Researcher: What surface of this acylphosphatase from Chalcidoidea does our 75-residue minibinder cover?

The target sequence is MASDDPLAHEPLVSVEFEVYGKVQGCSFTKYVRELCQRLGIVGWVKNSKTGTIVGKMQGPQALIDQMAQWLSTVGSPESEIHHCEFKDLCTVTKPGYKGFAVRF

The starting binder is FEEAAREIRRRLGPFLDRSLLFPFEVLLEMFLEENARAGSEERRERLFRRFRRKVERILERLPPEQLEEARRRLQ

Here is the predicted structure of the unmutated complex.
């Protein structure tokens, strides 16, 4: 049954990502948070213990695609991205997070 | 830097679909801000080299025939 919430009719995409390269120590997580907050994408990002950037993002397909391309190509100004992996791609009926946050 | 980066934007914009235009526009925004804060010409030159490398990474997402045409336009 459809709800009164307009966003309940739009499928949201959920995906986990891991960014490889020279990506830590260059404010990468700050840029991810700011861009996702600007786009209305929810989720989280952190520096992993293995030297990568990991996170999860949820939002409309078009915005997730835009962010995925940025993660795979550009990243923060001082970063050097070698590749980005995406996993657990699925649709969800509502966001699982209230905003986008940097985790530690 | 600023004029060269905006010319690259003008030449490449028609080739980039919405998903690739976004990372390019963010790239341009970030590097224009970094260039304005740079305290030396050496820093500005490093920034421009890094900017061009990231532009090339975006272009590598294009189909091969479009990639060749885009590179031609940057010459």
């Amino acid at each position: 049954m459809a709800s009164d919430d307009p966003l309940a009719h739009e499928p949201l995409v959920s995906v986990e990502f891991e960014v490889y390269g020279k990506v830590q120590g260059c404010s990468f997580t700050k840029y991810v948070r700011e861009l996702c907050q600007r786009l209305g994408i929810v989720g989280w990002v952190k520096n992993s213990k293995t030297g990568t950037i990991v996170g999860k993002m949820q939002g409309p397909q078009a915005l997730i695609d835009q962010m995925a391309q940025w993660l795979s190509t550009v990243g923060s100004p001082e970063s050097e991205i070698h590749h980005c992996e995406f996993k657990d791609l699925c649709t969800v009926t509502k966001p699982g997070y209230k905003g986008f946050a940097v985790r530690f | 830097f600023e004029e060269a980066a905006r010319e690259i934007r003008r030449r490449l914009g028609p080739f980039l679909d919405r998903s690739l235009l976004f990372p390019f526009e963010v790239l341009l925004e970030m590097f224009l801000e970094e260039n304005a804060r740079a305290g030396s010409e050496e820093r500005r030159e490093r920034l421009f080299r890094r900017f061009r490398r990231k532009v090339e990474r975006i272009l590598e997402r294009l189909p091969p025939e479009q990639l060749e045409e885009a590179r031609r336009r940057l010459q």

Modeller: It covers two target helices, one bearing Leu35, Arg38 and Leu39, the other Gln66, Gln69, Trp70 and Val74, plus the loop containing Pro77 and Glu78. The binder's second and third helices make the contacts. Every structure and binding outcome we discuss comes from computation, not experiment.

Researcher: What does the binder variant Phe22Val/Arg50Ala do?

Modeller: Phe22, in helix 2, rests against target Leu39, Gln66 and Trp70, while Arg50, in helix 3, forms a salt bridge with target Glu78. Computed binding goes down sharply, so the starting design stays. No reliable bound arrangement emerges; losing either the ring or the charge could be responsible.

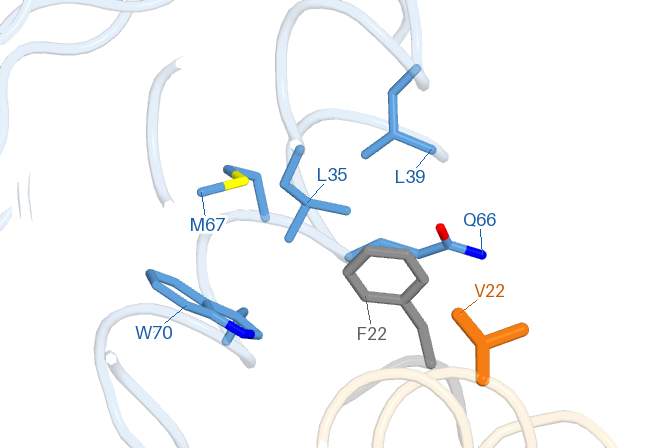
Phe22Val near target Leu39, Gln66 and Trp70, with the old side chain gray, the new one orange and target residues blue. Each close-up shows one of several predicted models, with close polar atoms joined by dashes; some don't hold up in repeat predictions, and the text doesn't count them.

Researcher: And Phe31Met, in helix 2?

Modeller: Phe31 touches target Pro77. The mutation is predicted to be tolerated, without a gain, and is not kept. Methionine reaches the same proline, apparently an adequate nonpolar substitute.

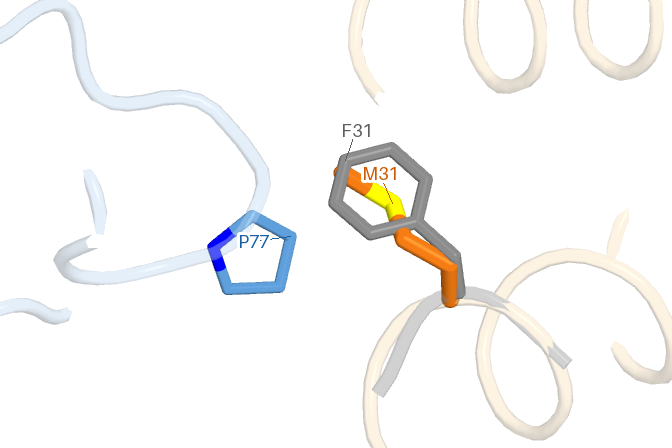
Phe31Met beside target Pro77.

Researcher: How about Pro23Ala/Leu67Arg?

Modeller: Pro23, in helix 2, lies against target Gln69 and Trp70; Leu67, in helix 4, has no lasting target contact. This variant comes out far ahead in the prediction and becomes the current lead. Alanine keeps both contacts, binder Ser19 gains packing against target Gln66 and Gln69, and Arg67 stays off the interface. Removing proline's backbone constraint may let the helix settle better, though the two mutations' effects cannot be separated.

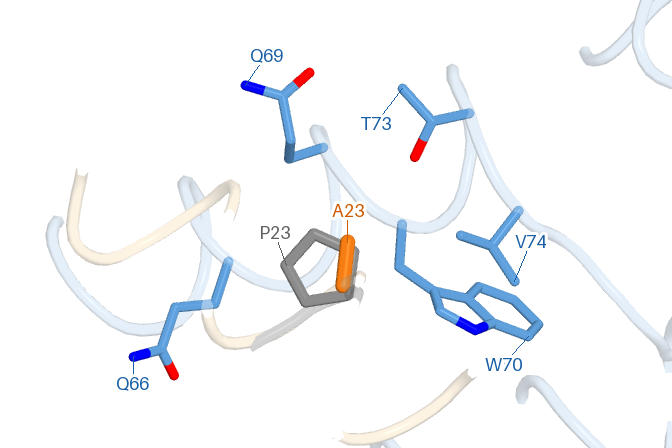
Pro23Ala among target Gln66, Gln69, Trp70, Thr73 and Val74.

Researcher: Building on that, what about Phe22Ile/Glu34Leu?

Modeller: Phe22 sits against target Leu39, Gln66 and Trp70; binder Glu34, further along helix 2, only grazes target Tyr31. The modelled interaction gets much weaker. The binder shifts, with Ile22 meeting target Arg38 and Leu39, and Leu34 meeting target Pro77 and Glu78. Binder Ser19 and Leu20 lose packing, despite a new hydrogen bond from the serine. Either mutation might displace the helix.

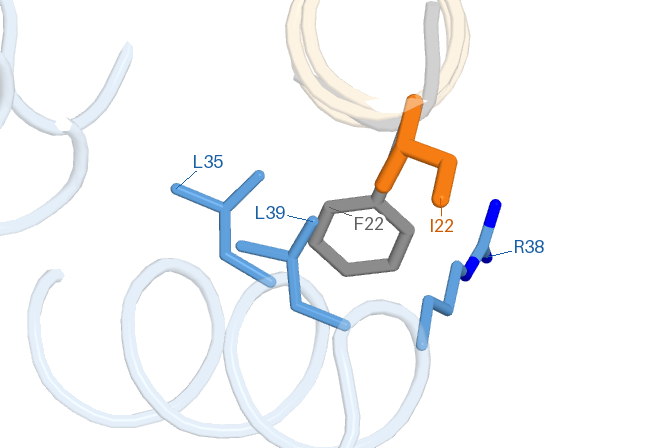
Phe22Ile near target Leu35, Arg38 and Leu39, with the old binder overlaid on the new pose.

Researcher: What happens with Arg18Pro?

Modeller: Arg18, early in helix 2, just brushes target Gln66. Computed binding holds about level, and the current lead stays. Proline brushes the same residue, and is probably accommodated because a helix's first turn needs no backbone hydrogen-bond donor.

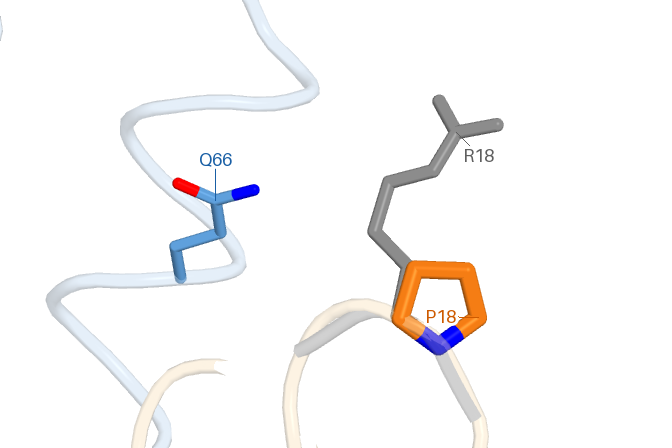
Arg18Pro beside target Gln66.

Researcher: And Glu29Gln?

Modeller: Glu29, in helix 2, makes a salt bridge with target Arg38. The variant comes out about even in the prediction and is not adopted. Glutamine has no persistent target contact, suggesting the bridge adds little, as is common where water competes for charges.

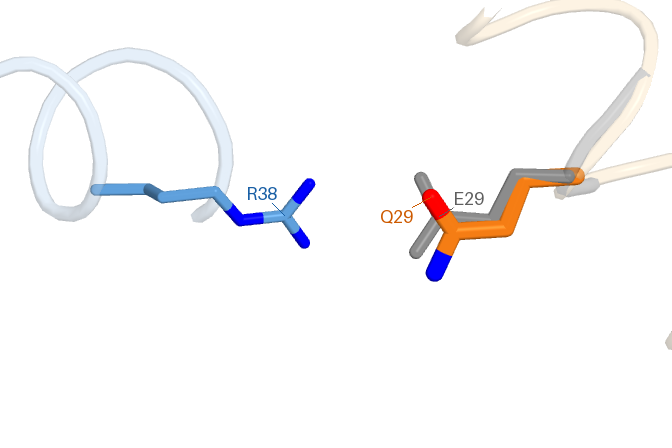
Glu29Gln beside target Arg38.

Researcher: How does Ala23Ser fare?

Modeller: Ala23 nestles against target Gln69 and Trp70. The mutation is computed to be unfavorable. Serine hydrogen-bonds to the backbone of target Trp70, but binder Phe22 loses its contact with that tryptophan. The new bond seemingly fails to repay the lost packing and the cost of taking a hydroxyl out of water.

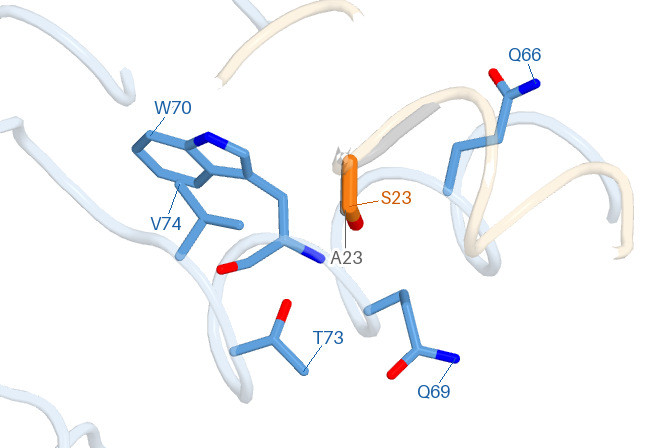
Ala23Ser with target Gln69, Trp70 and their neighbors.

Researcher: What about Phe22Val/Arg50Leu?

Modeller: Phe22 spans target Leu39, Gln66 and Trp70, and Arg50 pairs with target Glu78. This variant comes out behind the current lead in the prediction. Valine reaches only Gln66, and leucine touches Glu78 without a salt bridge. Binder Ile58 also slides from target Val74 to Thr73. Both lost reach and lost charge may contribute.

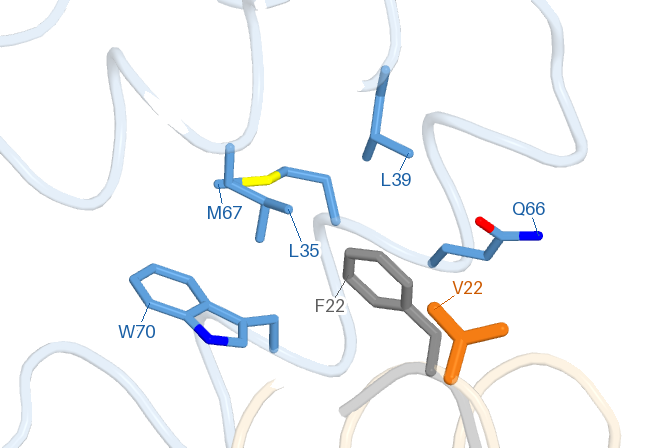
Phe22Val facing target Leu35, Leu39, Gln66, Met67 and Trp70.

Researcher: And Leu20Thr/Met30Ser, both in helix 2?

Modeller: Leu20 contacts target Gln69, while Met30 contacts target Tyr31, Ser76 and Pro77. The pair is predicted to be tolerated, but is not carried forward. Threonine hardly reaches Gln69, serine retains Tyr31 and Pro77, and binder Ala23 loses its packing. A new contact between binder Leu47 and target Glu78 may compensate.

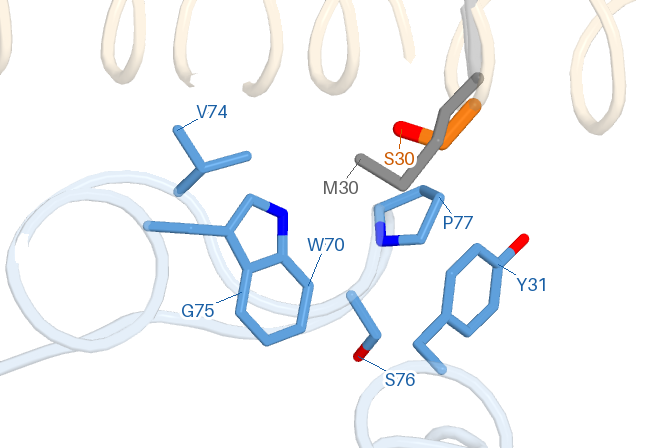
Met30Ser near target Tyr31, Ser76 and Pro77.

Researcher: What does Arg18His/Ala23Glu do?

Modeller: Arg18 skims target Gln66, and Ala23 meets target Gln69 and Trp70. Computed binding goes down steeply. Histidine makes no stable contact, glutamate keeps only Gln69, and binder Ser19 and Leu20 lose packing. A larger, charged residue at position 23 plausibly pries this end of the helix away, although histidine may share the responsibility.

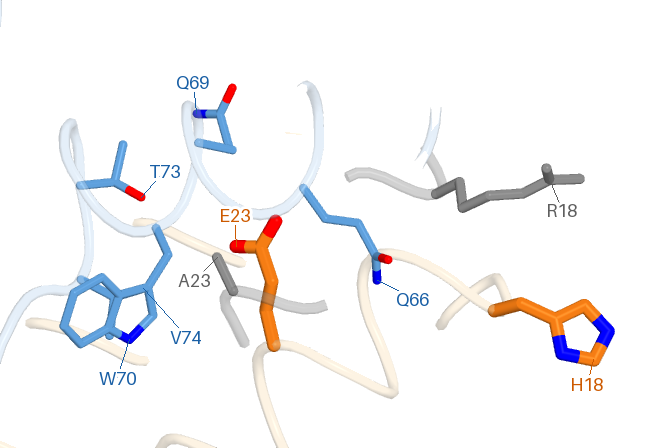
Arg18His/Ala23Glu near target Gln66, Gln69 and Trp70.

Researcher: And Arg18Asp alone?

Modeller: The arginine has just that glancing contact with target Gln66. The modelled interaction is essentially unchanged, so the current lead stays. Aspartate is equally peripheral, which probably explains why reversing the charge matters little, even though binder Ser19 loses its packing against Gln66.

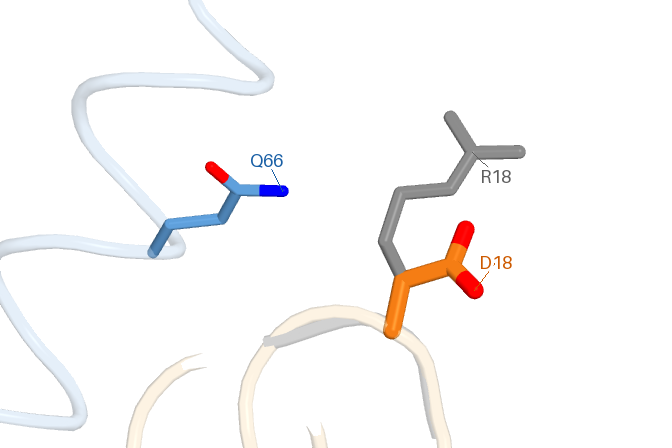
Arg18Asp beside target Gln66.

Researcher: How about Ala23Val?

Modeller: Alanine's methyl group lies against target Gln69 and Trp70. Valine is predicted to be damaging. It keeps both contacts and adds target Val74, yet binder Phe22 loses Trp70, as it does with serine. Extra bulk here appears to cost the neighboring ring its fit.

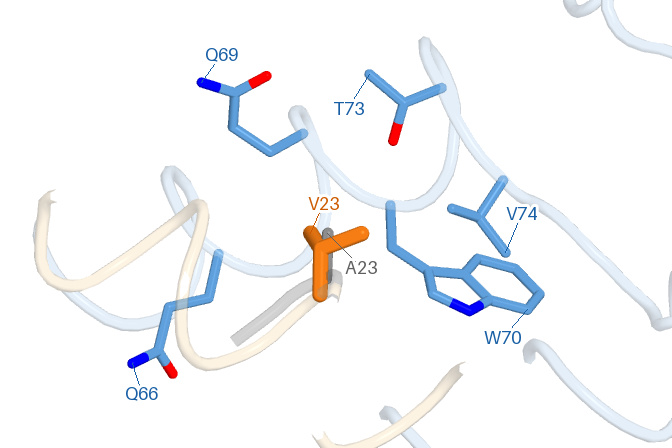
Ala23Val near target Gln69, Trp70 and Val74.

Researcher: What about Phe22Leu?

Modeller: The ring touches target Leu39, Gln66 and Trp70. This mutation is computed to be strongly unfavorable. Leucine holds only Gln66, and binder Ala23 loses target Gln69. As a single mutation, it suggests that hydrophobicity is insufficient here without the reach and flat face of the ring.

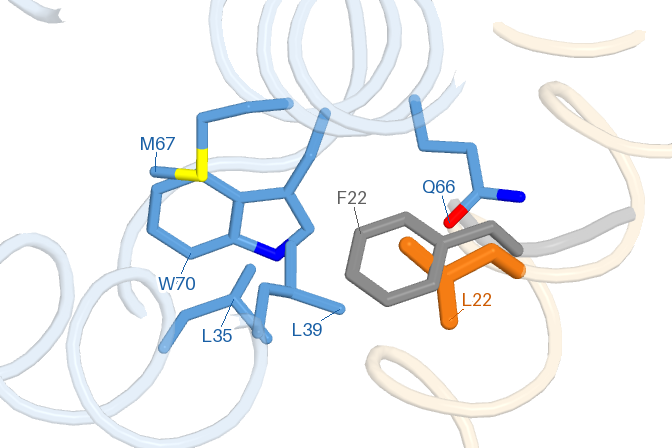
Phe22Leu facing target Leu39, Gln66 and Trp70.

Researcher: And Ser19His/Arg57Ile?

Modeller: Ser19, in helix 2, fits against target Asp65, Gln66 and Gln69, hydrogen-bonding to the last. Arg57, in helix 3, touches target Thr73 and hydrogen-bonds to the target backbone at Ser72 and Ile81. The variant comes out far behind in the prediction. Both replacements keep the packing but lose the hydrogen bonds, and binder Ala23 loses its contacts. Crowding by histidine or isoleucine's lack of side-chain donors could each explain it.

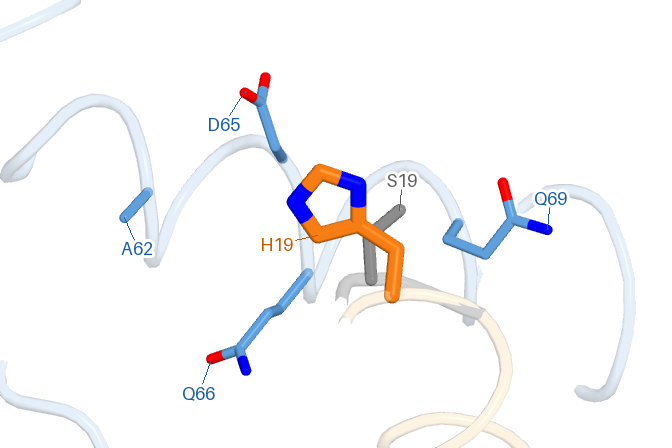
Ser19His among target Ala62, Asp65, Gln66 and Gln69.

Researcher: What happens with Leu27Ile?

Modeller: Leu27, in helix 2, leans on target Val74. The modelled interaction gets far weaker. Isoleucine touches target Val74 and Pro77, and binder Met30 gains target Leu35 and Trp70, but binder Phe22 loses Trp70. Branching next to the backbone may alter how the helix sits, at a cost the added contacts cannot cover.

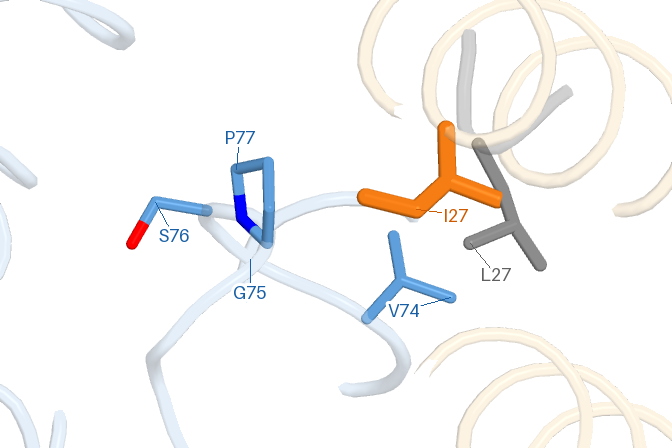
Leu27Ile beside target Val74, Gly75, Ser76 and Pro77.

Researcher: And Ile58Gln?

Modeller: Ile58 meets target Val74 from helix 3. The mutation is predicted to be severely damaging. Glutamine hydrogen-bonds to target Thr73 instead, binder Ser19 and Leu20 lose packing, and binder Arg37 approaches the similarly charged target Lys30. Val74 probably needs a nonpolar partner here to keep the binder seated.

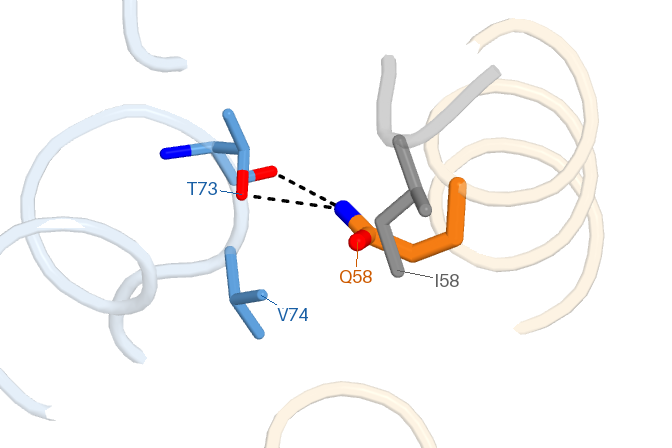
Ile58Gln beside target Thr73 and Val74.

Researcher: How does Phe31Tyr fare?

Modeller: Phe31 rests on target Pro77. Computed binding goes up, making this variant the current lead. The new tyrosine has no consistent target contact, while binder Arg50 moves its packing from target Glu78 to Pro77. The effect may be indirect; the contacts do not clearly explain it.

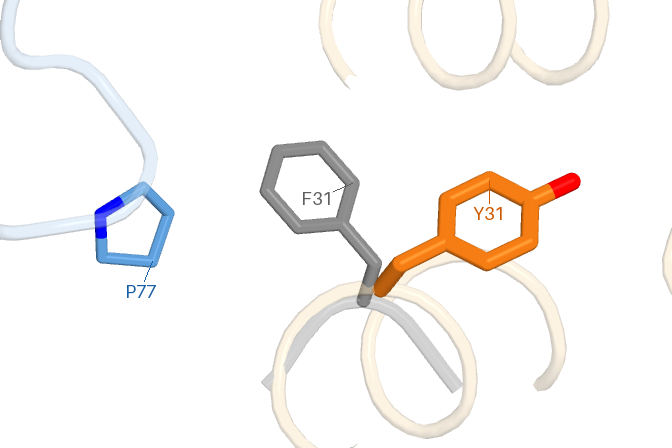
Phe31Tyr with target Pro77.

Researcher: From there, what about Phe22Ile/Glu29His?

Modeller: Phe22 now contacts target Leu39, Gln66, Met67 and Trp70, and Glu29 pairs with target Arg38. The combination is computed to be highly unfavorable. Isoleucine keeps only Gln66, histidine loses the bridge, and binder Ala23 and Ile58 lose target Trp70 and Val74, respectively. Since Glu29Gln is tolerated, the missing ring is the likelier cause, though this pair does not isolate it.

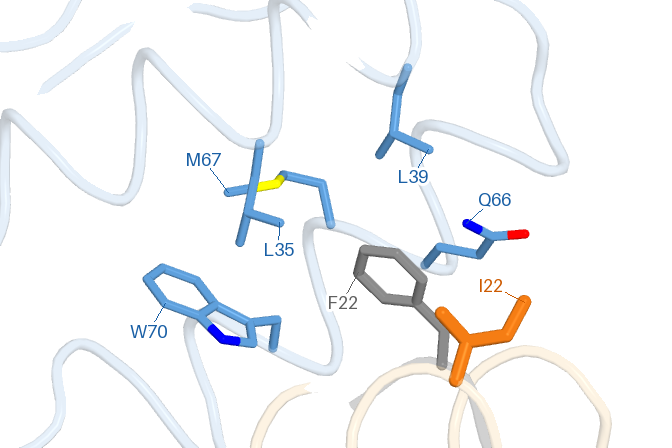
Phe22Ile facing target Leu39, Gln66, Met67 and Trp70.

Researcher: Which design is best overall?

Modeller: The binder carrying Pro23Ala/Phe31Tyr/Leu67Arg comes out far ahead of the start in the prediction, with a confidently modelled interface.

Its sequence is FEEAAREIRRRLGPFLDRSLLFAFEVLLEMYLEENARAGSEERRERLFRRFRRKVERILERLPPEQREEARRRLQ

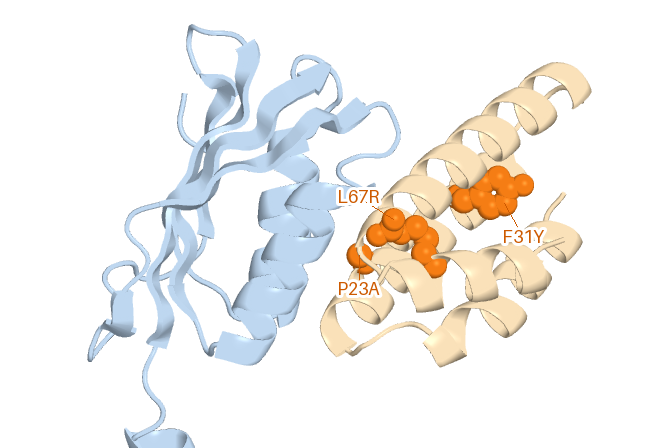
The whole final complex, with the target pale blue, the binder pale orange and the side chains that differ from the start as orange spheres.

Researcher: So what does this target want from a binder?

Modeller: The predictions favor a closely fitted nonpolar core: binder Phe22 against target Leu39, Met67 and Trp70, a small alanine at binder position 23, and binder Leu27 and Ile58 on target Val74. They also favor tyrosine at binder position 31, for unclear reasons.

Around that core, the favored design keeps hydrogen bonds from binder Ser19 and Arg61 to target Gln69, and from binder Lys54 and Arg57 to the target backbone, plus binder Arg50's salt bridge to target Glu78. The individual worth of these is unresolved. Binder positions 18 and 29, and 20 and 30 together, tolerate some change.

The predictions argue against aliphatic replacements for binder Phe22, larger or polar residues at 23, branching beside the backbone at 27 and a polar side chain at 58. They favor preserving the fit on target Trp70 and Val74 over adding contacts that disturb it.